Target, a bacterial polymerase nucleotidyl transferase domain-containing protein: MTPELARYLEEALGRLRAALDLEAIYLFGSHARGTADRRSDLDLLVVARTPLPPLERIGLVLELLQDAPLPVEAIVLTPEEFQERRDLPFLQGVLREAKPIYERGKAPT

Starting nanobody: QLQLVESGGGLVQAGGSMRLSCAASRNFSFSLEGWHRQAPGKQRELVAKIGRISTDYADSVKGRFTISRDNTKNTVYLQMNSLKVEDTAVYYCAALDLEREDEYWGQGTQVTVSS

Folding the sequences together gives this model.
Amino acid sequence: MTPELARYLEEALGRLRAALDLEAIYLFGSHARGTADRRSDLDLLVVARTPLPPLERIGLVLELLQDAPLPVEAIVLTPEEFQERRDLPFLQGVLREAKPIYERGKAPT
Amino acid sequence: QLQLVESGGGLVQAGGSMRLSCAASRNFSFSLEGWHRQAPGKQRELVAKIGRISTDYADSVKGRFTISRDNTKNTVYLQMNSLKVEDTAVYYCAALDLEREDEYWGQGTQVTVSS
């Protein structure tokens, strides 16, 4: 991950925390694996408490990150949905490569 | 109910090409789709995925495989070129419906690459 993208993600985290009741944000895909190139998108899994329907949650995240230096793909789940689905094969694959960029109650490192 | 049907698998010689298709039984506009594979005795692994705007590939297939989507036919394709014996596996298509937050899987198609 480039220093520029890392700085953007810090700013993005600030916006997301201000707009959502965040539990966690994970980076997945090629950026999490360290295989991204100049055309790779930013793949995010956001876990947040929200009354919004799934597509509206995704829309909000994409709007808050519309100034990103690269295209963004987002999955947005509530904590309950995340617990229910984390053992399903598709999401297990996502989580196997995922890197946390924010987790409530954990120190950043 | 959404059904995914794979087709296109079979036997191919090393160095050859093959195209897999995954047809969905209904339209869904917001999905993250992909191909996974499982060789005997190994864990199922992601091969390629295609989202709203992006594609991504496992390192072992990058440059050789191409995922694409035809939204008018609700079909996702995996073009496999320069096939190697180690590509031998059962290939499964999968879809994550972002609106309903459900996963769907096909039953799998065997790809066998012979020397």

All structures and binding effects were computed rather than measured, and could be mistaken. Numbering is sequential along each chain, not by an antibody scheme.

In the starting model, the binder's CDR2 lay against the target strand bearing V72 and E73, beside charged target residues R33, D41 and D43. CDR3 reached two largely hydrophobic helical patches, around target L55 and F90. This design was the first incumbent, the best so far.

## Variant 1: R52K

With R52K, predicted binding worsened sharply. Binder R52 had hydrogen-bonded to the backbone of target V72 and, through its own backbone, to target E73. The variant could not be placed reliably. Since lysine kept the charge, arginine's reach and hydrogen-bonding geometry probably mattered.

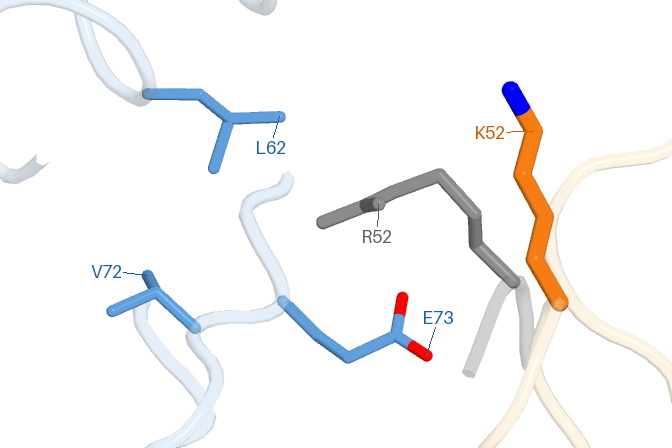
R52K overlaid on the earlier pose near target L62, V72 and E73, with the old side chain gray, the new one orange and target residues blue. Each close-up shows one of several predicted models, with close polar atoms joined by dashes; a bond that most other predictions lack is treated as absent in the text.

## Variant 2: E99T

Taken alone, E99T was predicted to bind less tightly than the incumbent. Binder E99 had rested against target L55, perhaps using methylene groups that the shorter, branched threonine lacks. No dependable pose emerged to check this.

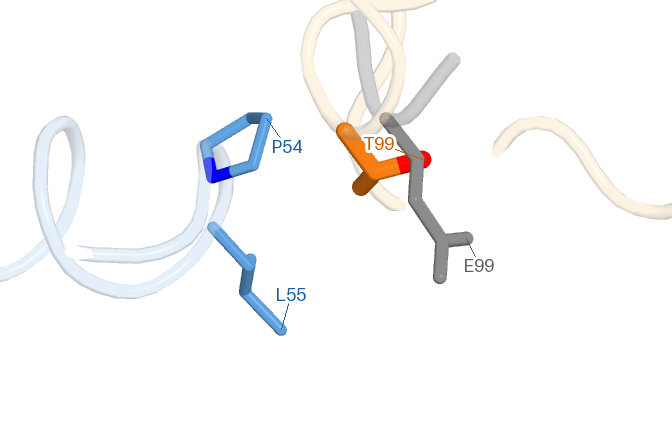
E99T beside target P54 and L55.

## Variant 3: L32I and K49R

L32I with K49R versus the incumbent: a large predicted advantage to the variant. Binder I32 kept leucine's contact with target F90 and added target I75. Binder R49 traded lysine's salt bridge to target D43 for one to E97 and lay against target F28, despite the nearby positive charge of target R33. Better hydrophobic fit and arginine's broad, flat tip could each have helped. Both changes were carried forward.

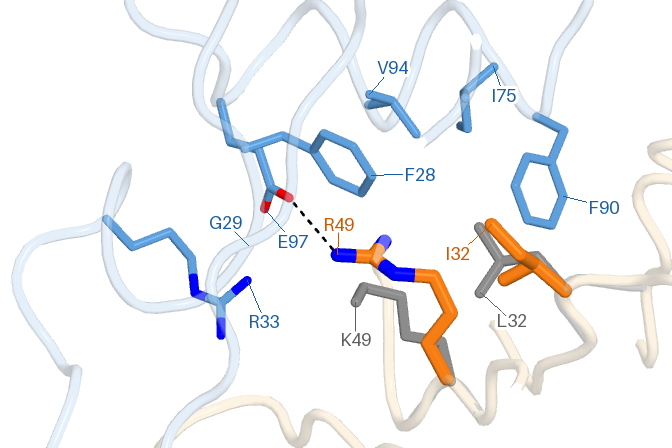
K49R and L32I among target F28, R33, I75, F90 and E97.

## Variant 4: S54N and L98W

When S54N came with L98W, modelled binding fell steeply. Binder S54 had hydrogen-bonded to target D41, while binder L98 had nestled against target I58 and I75. Tryptophan may have been too bulky there, but the variant's placement was uncertain and the two effects could not be separated.

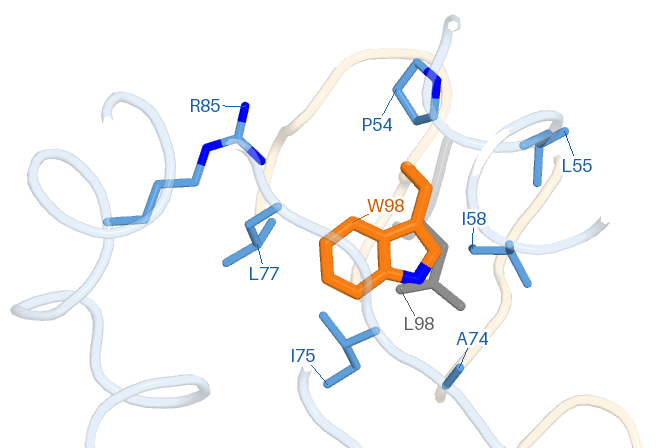
L98W near target L55, I58, I75 and L77.

## Variant 5: F30K and A94D

The F30K and A94D variant was expected to bind far less tightly than the incumbent. Binder K30 retained phenylalanine's contact with target L55 but not I58, and binder D94 lost alanine's contact with target F90. Elsewhere, binder R49, R52 and L96 lost their links to target E97, V72 and I75, respectively. Both changes put charge beside hydrophobic surface, where shedding water was probably costly.

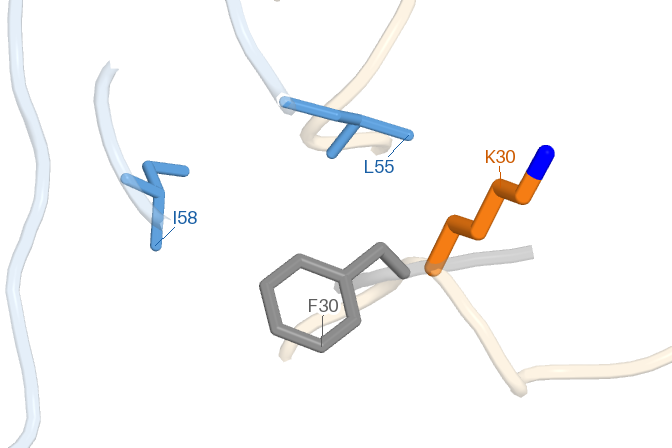
F30K beside target L55 and I58.

## Variant 6: R52N and L96D

R52N with L96D versus the incumbent: a large computed advantage to the incumbent. The nanobody adopted a different pose, with its residue 52 leaving target V72 and E73 for E10, L13, I101 and P108. Binder L96 had covered target I75 and F90, whereas aspartate found no lasting partner. Either change could have undermined the original pose.

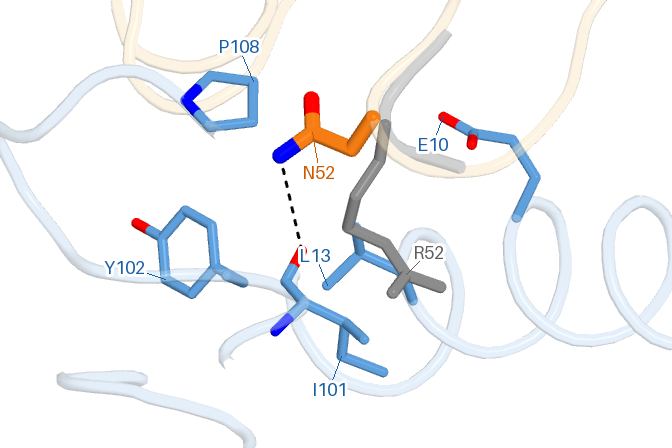
R52N near target E10, L13, I101 and P108, with the old binder overlaid on the new pose.

## Variant 7: I53Y and A94I

With I53Y and A94I, predicted binding became much weaker. Binder I53 had sat against target P71 and E73, and binder A94 against target F90. Both replacements were larger, suggesting crowding, although no trustworthy pose was available to show it.

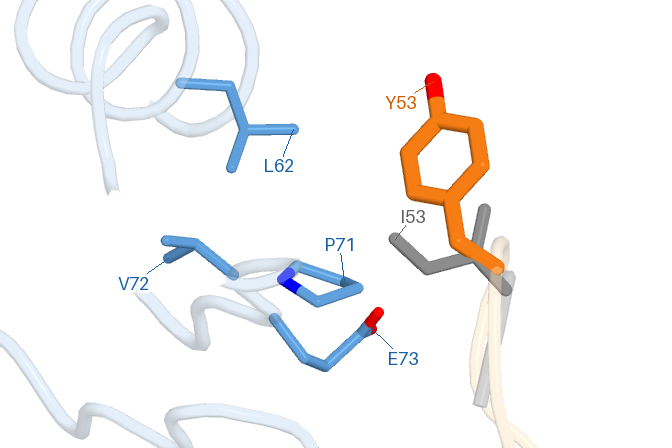
I53Y near target L62, P71, V72 and E73.

## Variant 8: F28I

On its own, F28I was predicted to bind more tightly than the incumbent. Neither side chain at binder position 28 made persistent contact with the target, so the contacts did not explain the gain. An effect on the shape of CDR1 was one possibility. The change was carried forward.

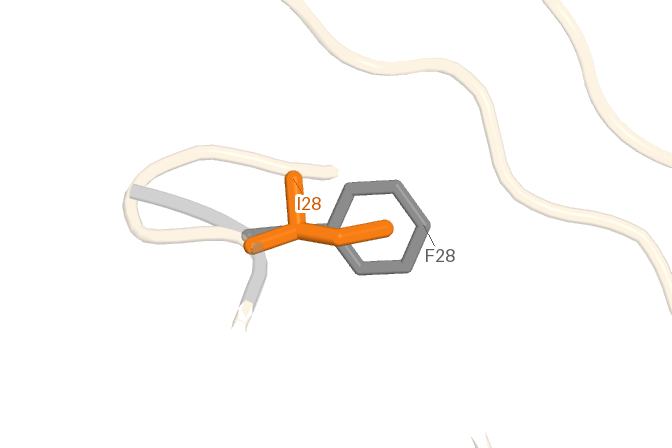
F28I in the binder, with no target residue near enough to draw.

## Variant 9: S54T

S54T versus the incumbent: roughly a tie in predicted binding. Binder T54 still touched target D41, added contact with target P71 and E73, and hydrogen-bonded to E73 instead of D41. Binder I53 meanwhile lost its backbone hydrogen bond to target E73, possibly cancelling the gain. The incumbent stayed.

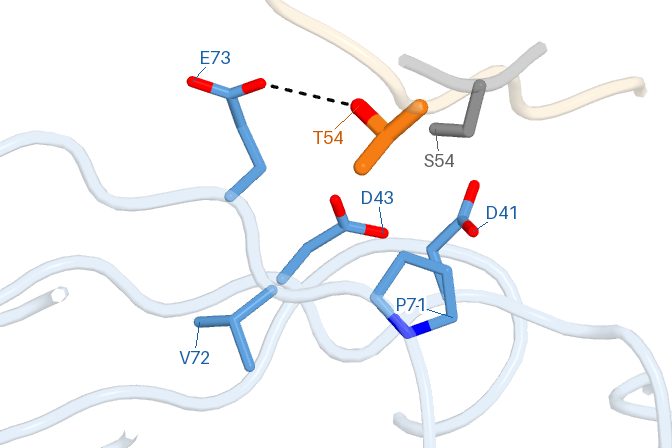
S54T among target D41, P71 and E73.

## Variant 10: E33M and S54T

When E33M accompanied S54T, modelled binding improved. Binder T54 behaved as before, and binder position 33 had no stable target contact with either side chain. Binder I32 gained contact with target E73, binder R49 with target F90, and the binder T55 backbone hydrogen-bonded to target D41. The binder I53 backbone bond was lost again, as was the salt bridge from binder K62 to target D37.

Because S54T alone had tied, the gain pointed to E33M, by itself or in concert with threonine, perhaps through repositioning of its neighbours. Both changes were carried forward.

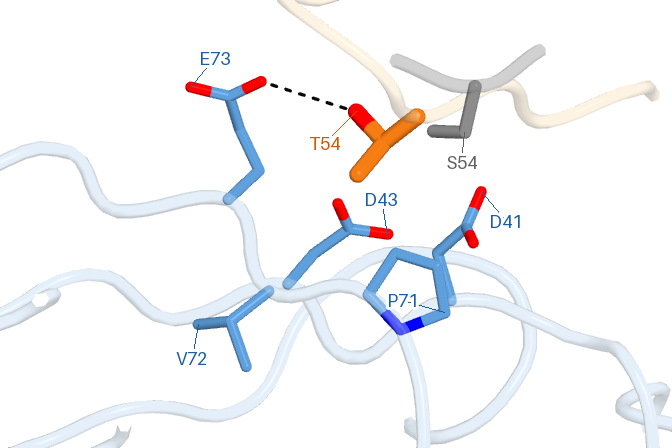
S54T with target D41, D43, P71 and E73.

## Variant 11: E103W

Taken alone, E103W was expected to bind far less tightly than the incumbent. Binder E103 had lain along target L88, P89 and F90 and hydrogen-bonded to the backbone of target F90 and L91. A carboxylate suits the exposed amides at the start of a helix, and tryptophan cannot accept those bonds. That probably explained why no convincing pose formed.

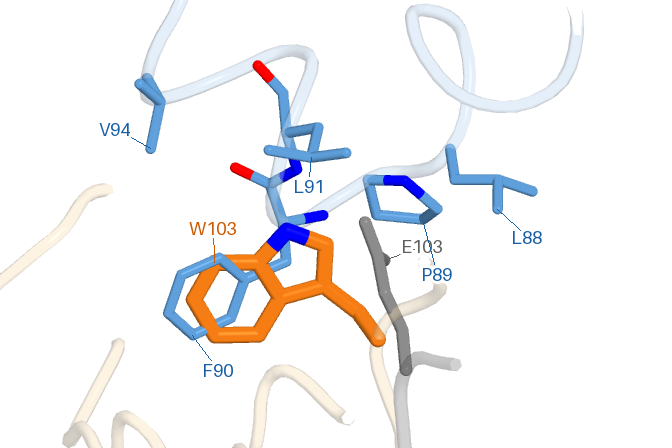
E103W overlaid on the earlier pose near target L88, P89, F90 and L91.

## Variant 12: T54H

T54H versus the incumbent: the predicted advantage went to the incumbent. Histidine hydrogen-bonded to target D41 and D43 but gave up threonine's contacts with target P71 and E73. Binder I32 also lost target E73, and binder T55 its backbone bond to target D41. The new bonds apparently did not repay the looser fit along the strand.

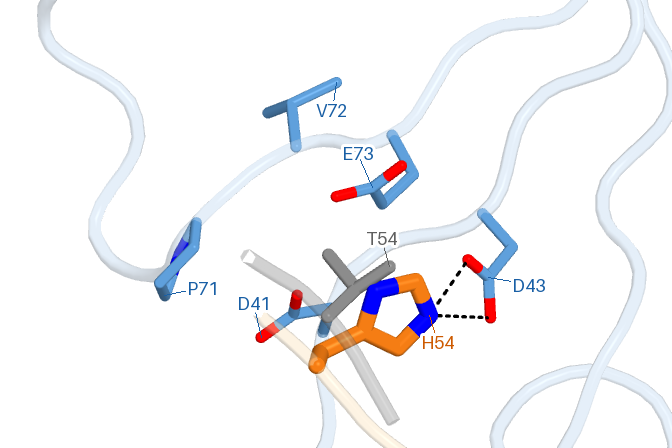
T54H among target D41, D43, P71 and E73.

## Variant 13: R49Q and T54N

With R49Q and T54N, computed binding worsened greatly. Binder Q49 kept target F90 but lost target F28 and the salt bridge to E97. Binder N54 hydrogen-bonded to target D41 and D43 instead of E73, and left P71. Binder R52 and I53 regained hydrogen bonds to the target strand, while binder I32, D56 and Y57 lost links to target E73, G29 and R33, respectively. Losing arginine was a plausible cause, but was not isolated.

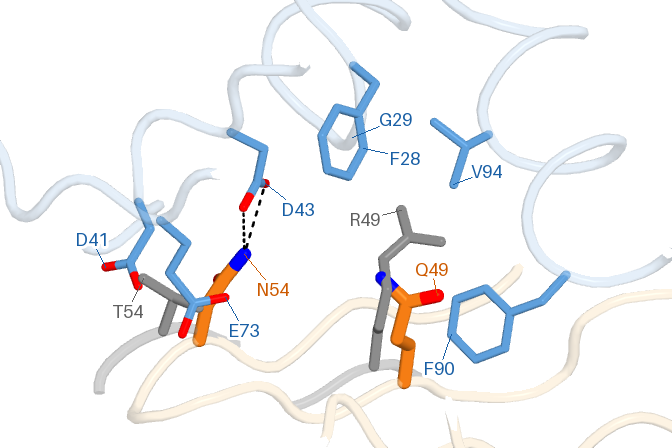
T54N and R49Q near target F28, D41, D43, E73 and F90.

## Variant 14: R49K and E103V

The R49K and E103V variant was predicted to bind much more weakly than the incumbent. Its placement was unresolved. Lysine kept the charge but may not have matched arginine against target F28, F90 and E97. Valine's side chain could not replace glutamate's hydrogen bonds to the backbone of target F90 and L91. Either loss might have dominated.

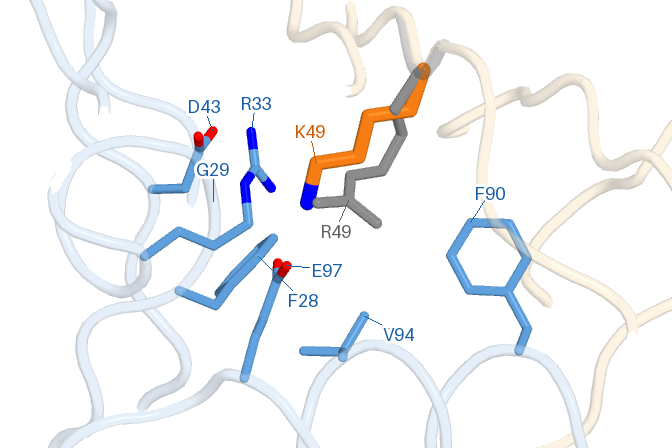
R49K overlaid on the earlier pose near target F28, D43, F90 and E97.

## Variant 15: D56Q and L96R

D56Q with L96R versus the incumbent: a wide predicted margin for the incumbent. Binder D56 had touched target G29 and formed a salt bridge with target R33, though close to acidic target D43 and E97. Glutamine would remove both attraction and repulsion, while binder R96 would bring charge to hydrophobic target I75 and F90. Without a reliable pose, both explanations remained tentative.

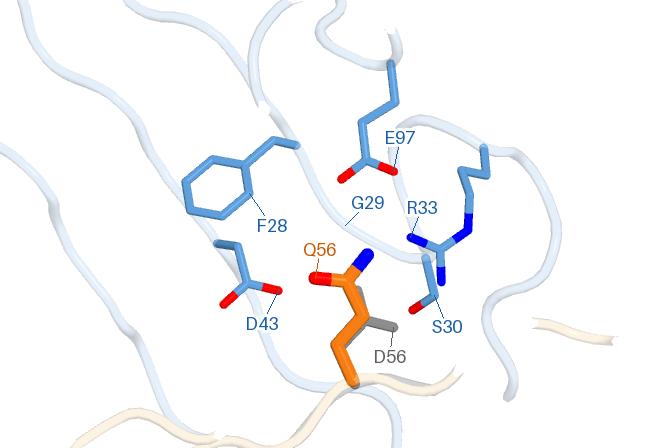
D56Q overlaid on the earlier pose near target G29, R33, D43 and E97.

## Variant 16: D102E

With D102E, predicted binding held about level. Binder D102 had only grazed target R85, and glutamate made no sustained contact. Keeping the charge at a peripheral position seemed to matter little, and the incumbent stayed.

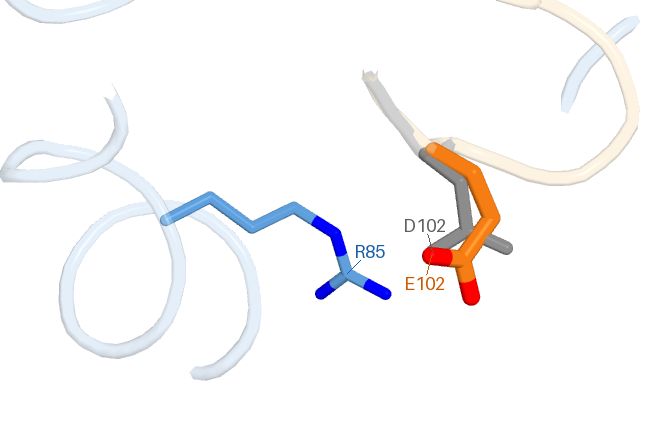
D102E near target R85.

## Overall design and target preferences

The best design was variant 10, which carried F28I, L32I, E33M, K49R and S54T and was predicted to bind far better than the start, with a confidently modelled interface.

Final sequence: QLQLVESGGGLVQAGGSMRLSCAASRNISFSIMGWHRQAPGKQRELVARIGRITTDYADSVKGRFTISRDNTKNTVYLQMNSLKVEDTAVYYCAALDLEREDEYWGQGTQVTVSS

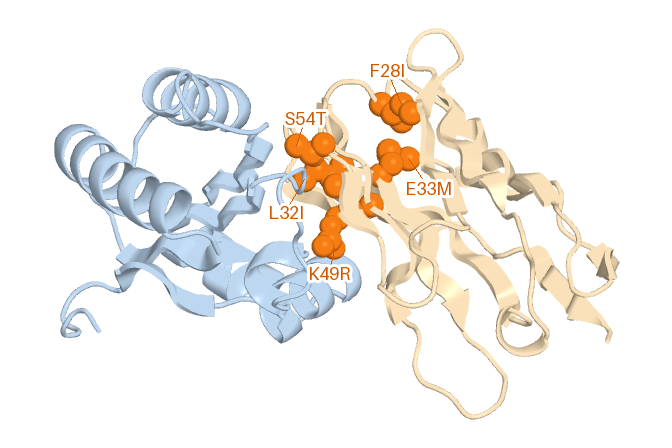
The final complex, with the target pale blue, the binder pale orange and side chains that differ from the start as orange spheres.

The predictions favored hydrophobic binder residues over target L55, I58, I75 and F90: F30, I32, A94, L96, L98 and W105. Variants adding charge or bulk there fared badly, although each carried two changes. Away from direct contact, the models preferred binder I28 and, alongside T54, M33.

Among the binder's polar residues, they favored arginine at 52 against the target strand, arginine at 49 reaching target F28 and E97, glutamate at 103 for the backbone of target F90 and L91, and glutamate over threonine at 99. Binder D56 and E101 supplied salt bridges to target R33 and R57, though neither was tested alone. Binder position 54 did best with a small hydroxyl side chain. The predictions argued against larger residues at 54, nonpolar ones at 103, and treating lysine as a substitute for arginine at 52.